The target was the bacterial nucleoside diphosphate kinase regulator, with the sequence: MKTDTRTIYVTESDKAKLEDLFDYVSNVWKRDQRYLDALRQELERAEVVAAADIPPDVITMNSQVRVRDLDSGDITVYTLVFPRDADFSRNRISILAPIGTALLGSRVRDIIEWKVPAGTRRLKVESVLYQPEAAEQESNSSGAHHRRSIYQAA

The starting binder was a nanobody (VHH), with the sequence: EVQLVESGGGLVQPGGSLRLSCAASGFTSSNIFIAWFRQAPGKEREGVSGIAIRTSVIYYADSVKGRFTISSDNAKNTVYLQMNSLRPEDTAVYYCARADGNRGRKRRRKLKLYWGKGTLVTVSS

Here is the predicted structure of the unmutated complex.
Amino acid sequence: MKTDTRTIYVTESDKAKLEDLFDYVSNVWKRDQRYLDALRQELERAEVVAAADIPPDVITMNSQVRVRDLDSGDITVYTLVFPRDADFSRNRISILAPIGTALLGSRVRDIIEWKVPAGTRRLKVESVLYQPEAAEQESNSSGAHHRRSIYQAA
Amino acid sequence: EVQLVESGGGLVQPGGSLRLSCAASGFTSSNIFIAWFRQAPGKEREGVSGIAIRTSVIYYADSVKGRFTISSDNAKNTVYLQMNSLRPEDTAVYYCARADGNRGRKRRRKLKLYWGKGTLVTVSS
């Protein structure tokens, strides 16, 4: 988590779910989740918009994204999910995991720094392969025509 | 007045299944968390699973994820915990708990929890 100036775009539904999740984790589960504090503050400042108004290059909940590790060159496809849907073996990353907190609200071409035991790794967001909000707009505008749910910035 | 009634506990063999129910009064508020906790003899009470009624956001402890499923039937004011693939270490008194949550107030670390009386689950050969 590097910048305080990034803007999180979120639907009202996802904001409510994230707020309930963070409240549950900190108040009912009583786990120390201090690394979530920055994201929680950003969520308080988030732009709450209709799904149609979310920029297609922004990572939202349930988005599927391609990232490149700038140190190793490895490319990984992650899906950012709520904790119940997390599955490490399928790269379904919980929003509660450190990398998950860094992915939400990031945009294509952003570089995310991620700490590992050997130091800091840098991940570049190369494309949003699937954004639920964009997929819904494609479906609504064409009925059965569903070809533009994928955003790639070249 | 808040009332919580657990049911569905019992004796089951390893690998078996049980479904716990928590009937709660007053699902009329959208700001309710329902959670299952358990306490084995000589151990501290630990969280098992929870659901936020407003948003249906669900959480599981790592030790039960993939084996337990929480759900709610809001028309019946009831939360269920389906427990599959039970193990001897799942033996405990299971408690339903309710918290009236705050909308994003992380600084409230000690929400008042209302507790049921508990239901005993024994997993043994």

The site was a largely helical surface on which target L21, Y24, V28, W29, P83 and L96 offered nonpolar contacts, flanked by acidic E19, D20 and D23 and basic K17, K30 and R84. The nanobody met it mainly through CDR2, helped by CDR1, CDR3 and the framework. All structures and binding outcomes described here were computed, and none was measured experimentally.

Residues are numbered sequentially along each chain, without an antibody numbering scheme. Each mutant was built on and compared with the baseline, the best design up to that point.

## Mutant 1: F33->H + S56->D

Binder F33, in CDR1, lay against target D20, D23 and Y24, while S56, in CDR2, grazed target R84. The mutant was expected to bind about as well as the baseline and was not kept. H33 retained D20 and Y24, suggesting that another flat ring could serve here. D56 remained only marginally in touch with R84, despite their opposite charges.

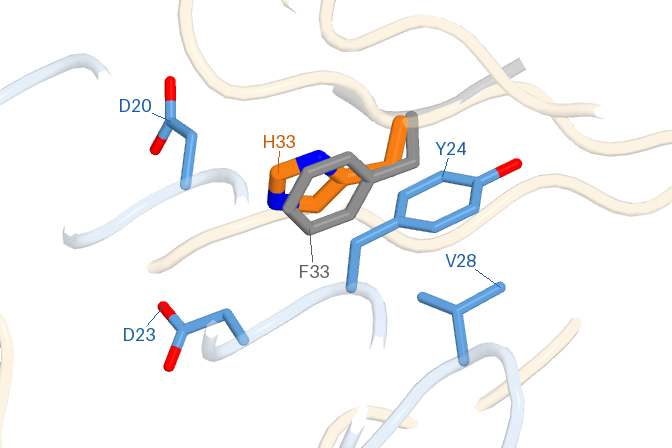
F33->H beside target D20, D23, Y24 and V28, with the old side chain in gray, the new in orange and target residues in blue. Only one of the repeated predictions is pictured each time, with dashes for its possible hydrogen bonds; the description keeps to bonds found in a majority of the models.

## Mutant 2: I58->Y + Y59->F

In CDR2, I58 rested on target R84, and Y59 sat among target Y24, W29, P83 and L96. A weaker binder was expected from this pair. Both new residues kept the same partners, so the contacts did not explain the decline; either the added bulk at 58 or the missing hydroxyl at 59 may have been responsible.

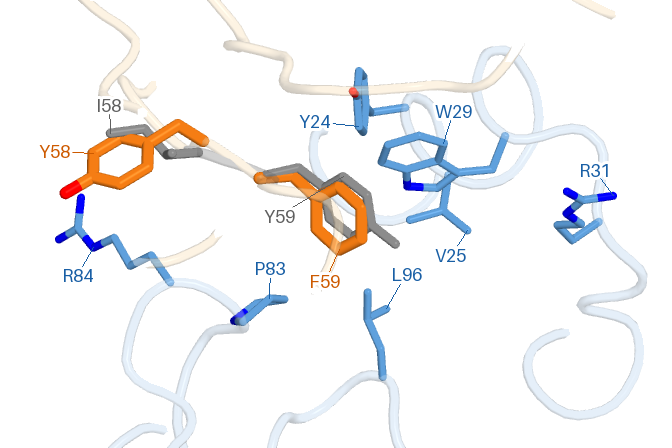
I58->Y + Y59->F with target Y24, W29, P83, R84 and L96.

## Mutant 3: I58->M + G104->K

The I58 contact with target R84 was varied again, along with G104, a CDR3 residue with no stable partner. Predicted binding was essentially unchanged, and the baseline stayed. M58 still lay on R84, and K104 found no partner. A flexible nonpolar chain of similar size apparently sufficed at 58.

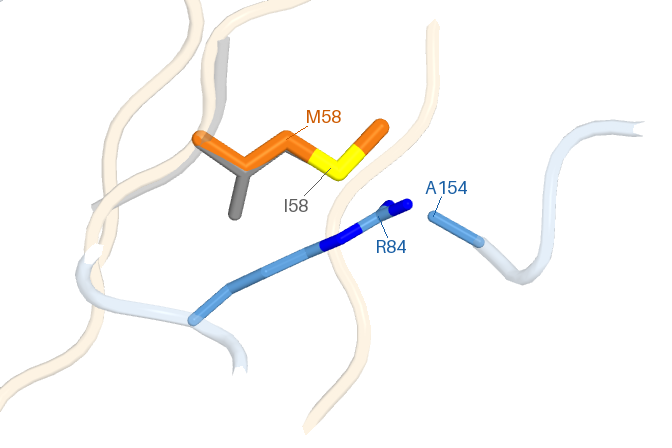
I58->M beside target R84 and A154.

## Mutant 4: D100->E

Binder D100, in CDR3, had no persistent contact with the target. The mutant was expected to be neither a stronger nor a weaker binder, and was set aside. E100 also stayed clear of the target, consistent with a conservative change outside the interface.

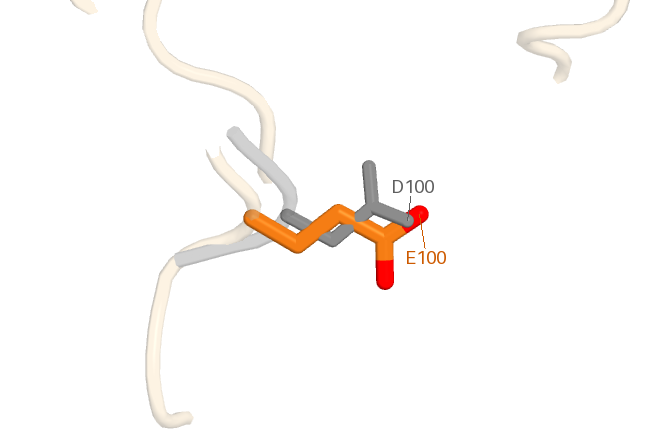
D100->E, with no target residue near enough to be drawn.

## Mutant 5: F33->V + R108->H

Binder F33 covered target D20, D23 and Y24, whereas R108, in CDR3, made no lasting contact. Together the substitutions were expected to give a weaker binder. V33 reached only Y24, and H108 remained unengaged. The short valine probably covered too little of the helix, although an effect of the lost arginine charge could not be excluded.

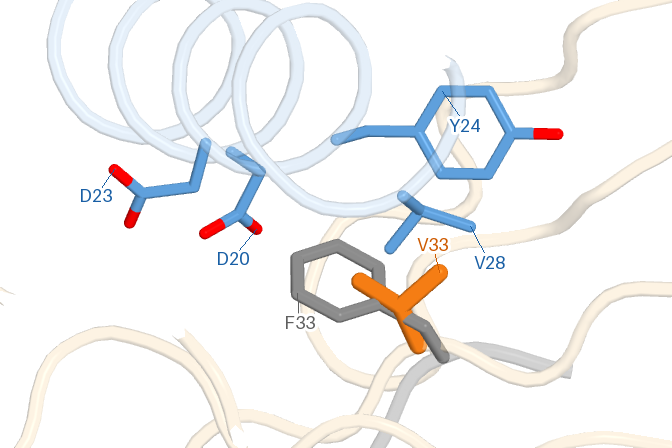
F33->V with target D20, D23, Y24 and V28.

## Mutant 6: F33->T + G50->E

Besides the F33 ring over target D20, D23 and Y24, this mutant altered CDR2 G50, whose backbone hydrogen-bonded to Y24. It was expected to be a much weaker binder. No reliable pose emerged. Threonine may have left a gap, or glutamate may have forced bulk and charge against Y24.

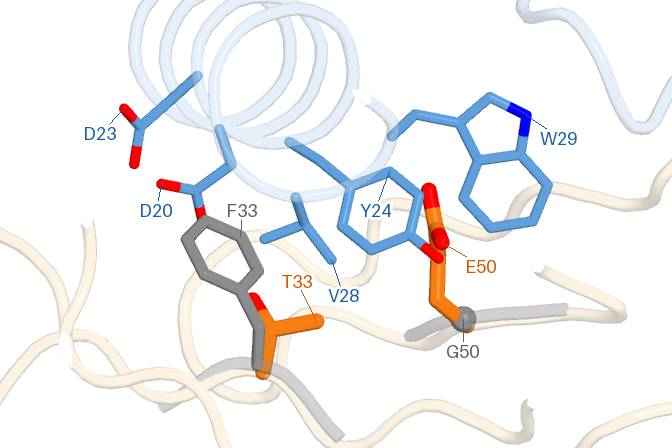
F33->T + G50->E laid onto the earlier design's pose, with target D20, D23, Y24, V28 and W29.

## Mutant 7: I58->W

Binder I58, the neighbour of target R84, was changed alone. The expectation was a far weaker binder, and the complex could not be modelled with confidence. As methionine had been tolerated, the large, rigid indole was probably too much for this position.

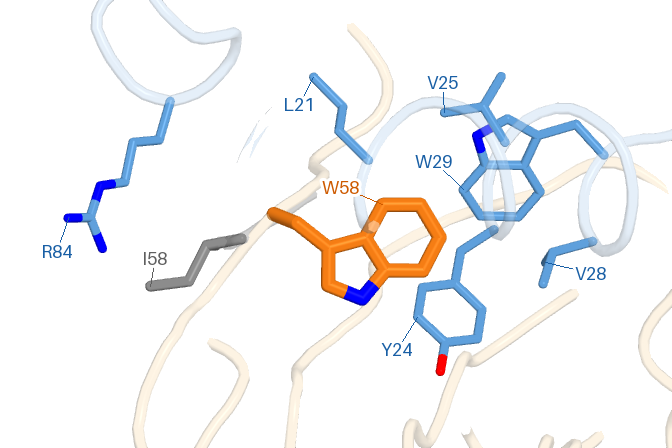
I58->W with target L21, Y24, W29 and R84.

## Mutant 8: S56->N

Binder S56 made only glancing contact with target R84. With asparagine there, the design was expected to be a stronger binder, and it became the baseline. N56 had no consistent target partner, so the contacts did not account for the gain. Asparagine readily adopts turn conformations and may have steadied CDR2.

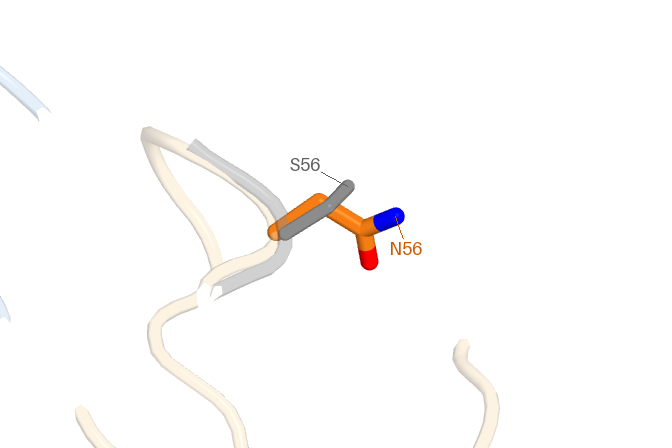
S56->N, with no target residue close enough to be shown.

## Mutant 9: A52->P + R54->K

Both CDR2 residues met target D20, A52 by packing and R54 through a salt bridge. This mutant was expected to be a much weaker binder, and its placement on the target was uncertain. Proline could have distorted the loop, while lysine keeps the charge but lacks arginine's reach and forked hydrogen bonding.

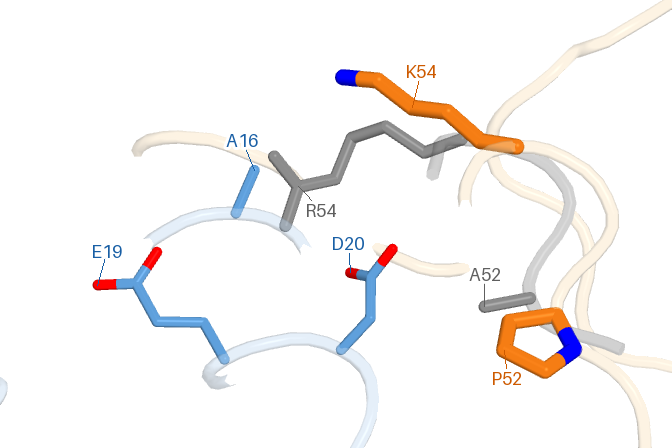
A52->P + R54->K with target A16, E19 and D20.

## Mutant 10: F33->Y + I58->A

In this baseline, F33 touched target D20, D23, Y24 and V28, and I58 leaned on target R84. The pair was expected to make a weaker binder. Y33 kept its packing and added hydrogen bonds to D20 and D23, but A58 scarcely reached R84. The lost packing may have outweighed those bonds, or the bonds may not have repaid the cost of displacing water from the aspartates.

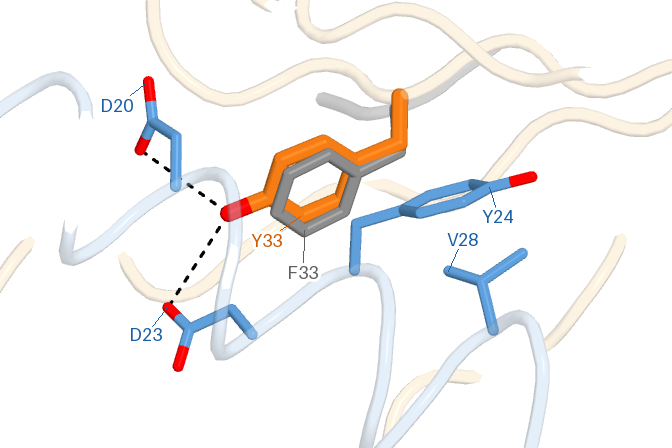
F33->Y with target D20, D23, Y24 and V28.

## Mutant 11: G50->A + T55->W

Binder G50 made its backbone hydrogen bond to target Y24; T55, in CDR2, nestled against target A16, K17 and D20 and hydrogen-bonded to D20. A far weaker binder was expected, with no trustworthy pose. Both substitutions added bulk at close contacts, so crowding at either was plausible, and tryptophan also removed the threonine hydroxyl.

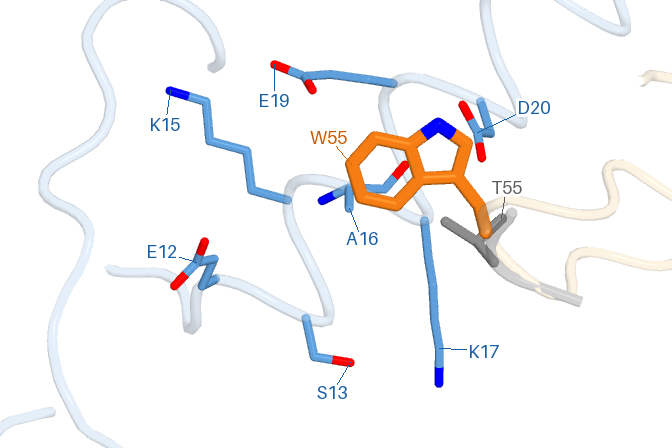
T55->W laid onto the earlier design's pose, near target A16, K17, E19 and D20.

## Mutant 12: T55->E + L113->I

Binder T55 held target A16, K17 and D20, while L113, in CDR3, brushed target V28. The resulting design was expected to be a much weaker binder. It had no well-defined binding position. Replacing a hydrogen-bond partner of D20 with a like charge seemed the likelier cause, though neither substitution was tested alone.

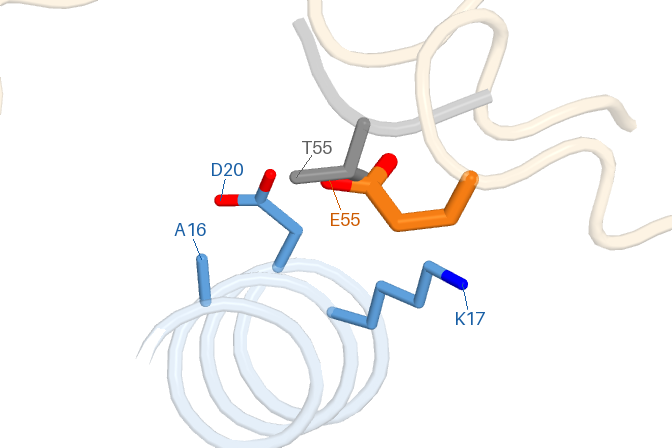
T55->E with target A16, K17 and D20.

## Mutant 13: I32->G + R54->V

Binder I32, in CDR1, had no regular target contact, and R54 formed the salt bridge with target D20. The mutant was expected to be a much stronger binder and replaced the baseline.

Neither G32 nor V54 engaged the target, but the pose shifted. Binder F33 gained target N27, and the framework reached target K30 through a salt bridge from E44 and a backbone hydrogen bond from R45. Binder F33 left target D20, while A35 and G50 lost their contacts with target Y24. A more flexible CDR1, release of the R54 salt bridge, or both may have allowed this reseating.

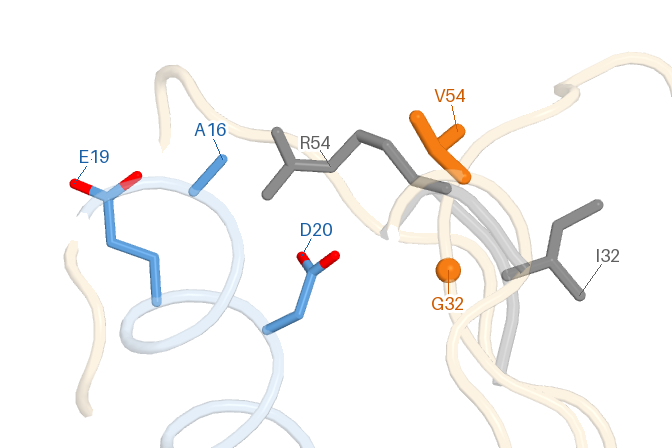
I32->G + R54->V with target A16, E19 and D20.

## Mutant 14: N31->S + V54->R

Neither N31, in CDR1, nor V54 had a steady partner on the target. Changing both was expected to yield a stronger binder, which was carried forward.

S31 made no lasting contact. The restored R54 formed salt bridges with target E19 and D20, packed on A16 and D20, and hydrogen-bonded to the A16 backbone. Binder F33 and L111 gained target D23 and binder L113 gained target N27, while binder R103 gave up a salt bridge to D20. Arginine appeared well matched to this acidic patch. Since this design differed from mutant 8 only at 31 and 32, its advantage over that mutant arose from CDR1.

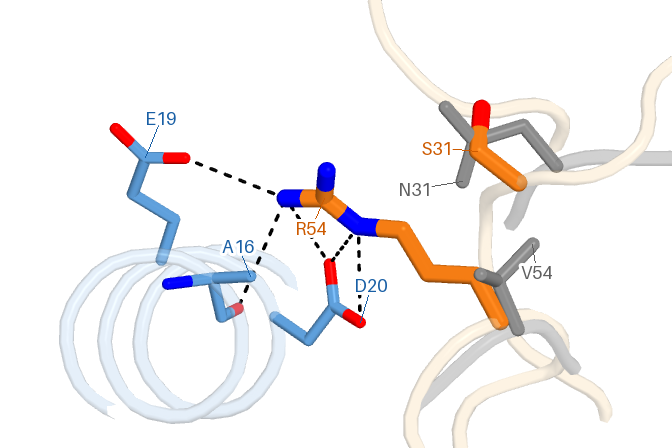
N31->S + V54->R with target A16, E19 and D20.

## Mutant 15: F33->M + A52->V

Binder F33 now spanned target D23, Y24, N27 and V28, and A52 sat against target D20. Expectation fell to a far weaker binder, for which no dependable pose was found. Methionine lacks the flat face of a ring, and valine may have crowded D20; their effects could not be separated.

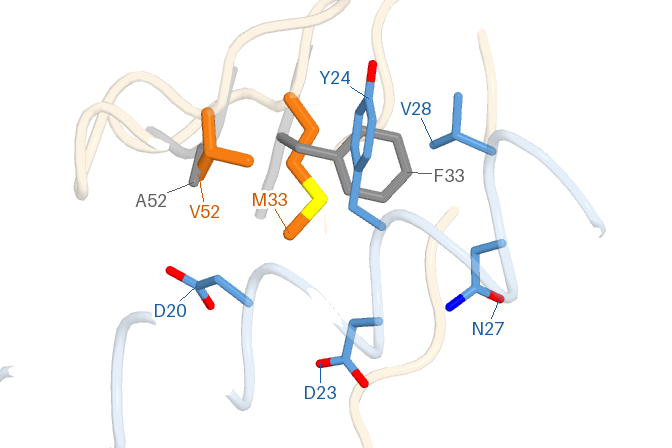
F33->M + A52->V with target D20, D23, Y24, N27 and V28.

## Mutant 16: R54->Y + V57->Y

Binder R54 engaged target A16, E19 and D20, and V57, also in CDR2, contacted target K17 and L21. The double tyrosine mutant was expected to be a much weaker binder.

Y54 lay on target A16, K17 and D20 without salt bridges, and Y57 reached target L21, Y24, P83 and L96. The pose moved: binder G32 and G50 gained backbone hydrogen bonds to target D20 and Y24, respectively, but the F33 contact with target D23 and the R45 bond to target K30 disappeared. Lost charge pairing and displacement by the larger rings may both have contributed.

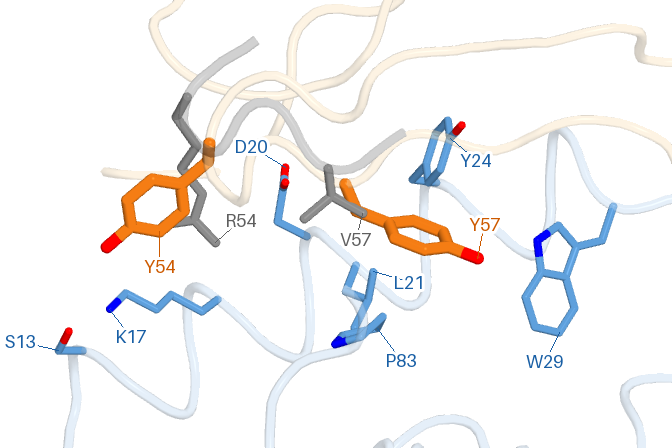
R54->Y + V57->Y with target K17, D20, L21, Y24 and P83, the old binder laid onto the new pose.

## Mutant 17: F33->I

Only F33, lying across target D23, Y24, N27 and V28, was replaced. A much weaker binder was expected. I33 kept just D23 and Y24. Binder E44 and R45 lost target K30, and Y59 lost a hydrogen bond to target W29. Binder R108 gained a salt bridge to the target's own E44, but binder K110 approached the like-charged K30. Hydrophobicity alone thus seemed insufficient at 33, where a ring probably helped seat the whole interface.

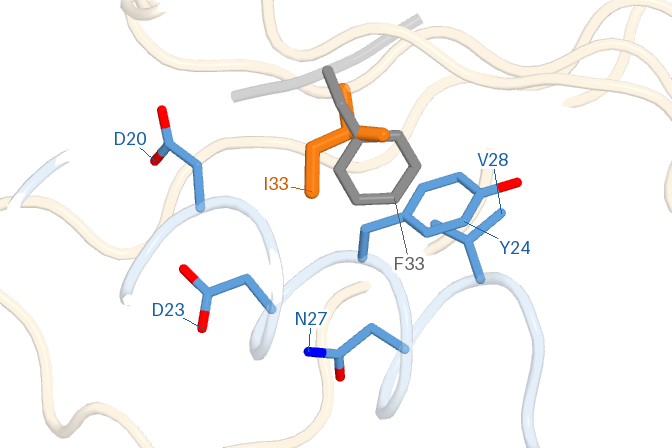
F33->I with target D20, D23, Y24, N27 and V28.

## Mutant 18: R109->Y + L111->I

In CDR3, R109 formed a salt bridge with target D37 and lay against the like-charged R40, while L111 packed on target D23 and N27. Both made backbone hydrogen bonds to N27. This mutant was expected to be a far weaker binder.

Y109 had no stable contact, and I111 merely packed on N27. In the shifted pose, binder G50 regained target Y24, but F33 lost N27 and the framework lost K30. The substitutions probably unfastened CDR3, with consequences across the interface.

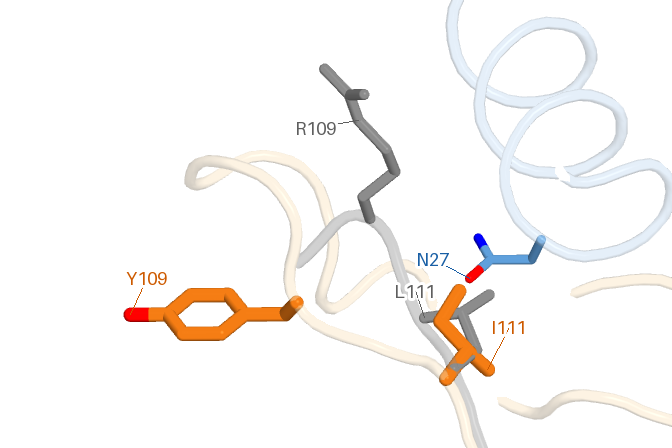
R109->Y + L111->I near target N27, the old binder laid onto the new pose.

## What the predictions favor

The best design was mutant 14, which carried N31->S + I32->G + S56->N and had the sequence: EVQLVESGGGLVQPGGSLRLSCAASGFTSSSGFIAWFRQAPGKEREGVSGIAIRTNVIYYADSVKGRFTISSDNAKNTVYLQMNSLRPEDTAVYYCARADGNRGRKRRRKLKLYWGKGTLVTVSS

It was expected to be a much stronger binder than the starting nanobody, and its interface was predicted with confidence. None of its substituted residues steadily touched the target, suggesting that they acted through loop shape.

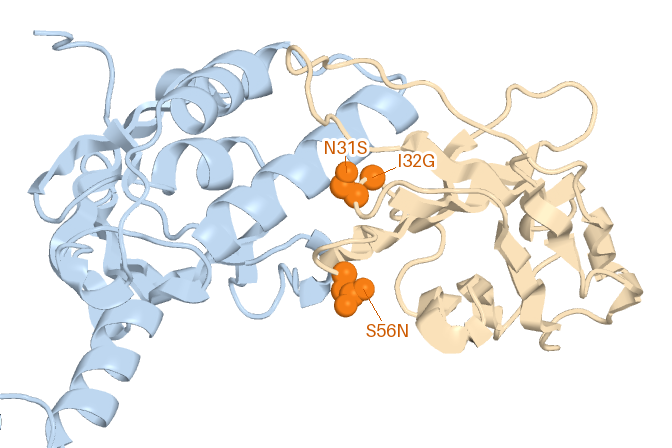
The final complex, with the target in pale blue, the binder in pale orange and side chains differing from the start as orange spheres.

The predictions favored a flat ring at binder 33 over target Y24, and Y59 among target Y24, W29, P83 and L96. They favored compact residues at binder 50, 52, 55 and 57, including threonine at 55 to hydrogen-bond with target D20, and a medium-sized nonpolar chain at 58 against target R84. Charge was paired around the rim: binder R54 with target E19 and D20, R107 with D23, R109 with D37, and E44 with K30. Binder L111 and L113 covered target N27, while binder K65 hydrogen-bonded to the backbone of target P83 and A86.

The clearest substitutions to avoid were isoleucine at 33 and tryptophan at 58, each tested alone. Paired substitutions also argued, less directly, against added bulk in CDR2, an acidic residue at 55, and disturbing R109 and L111.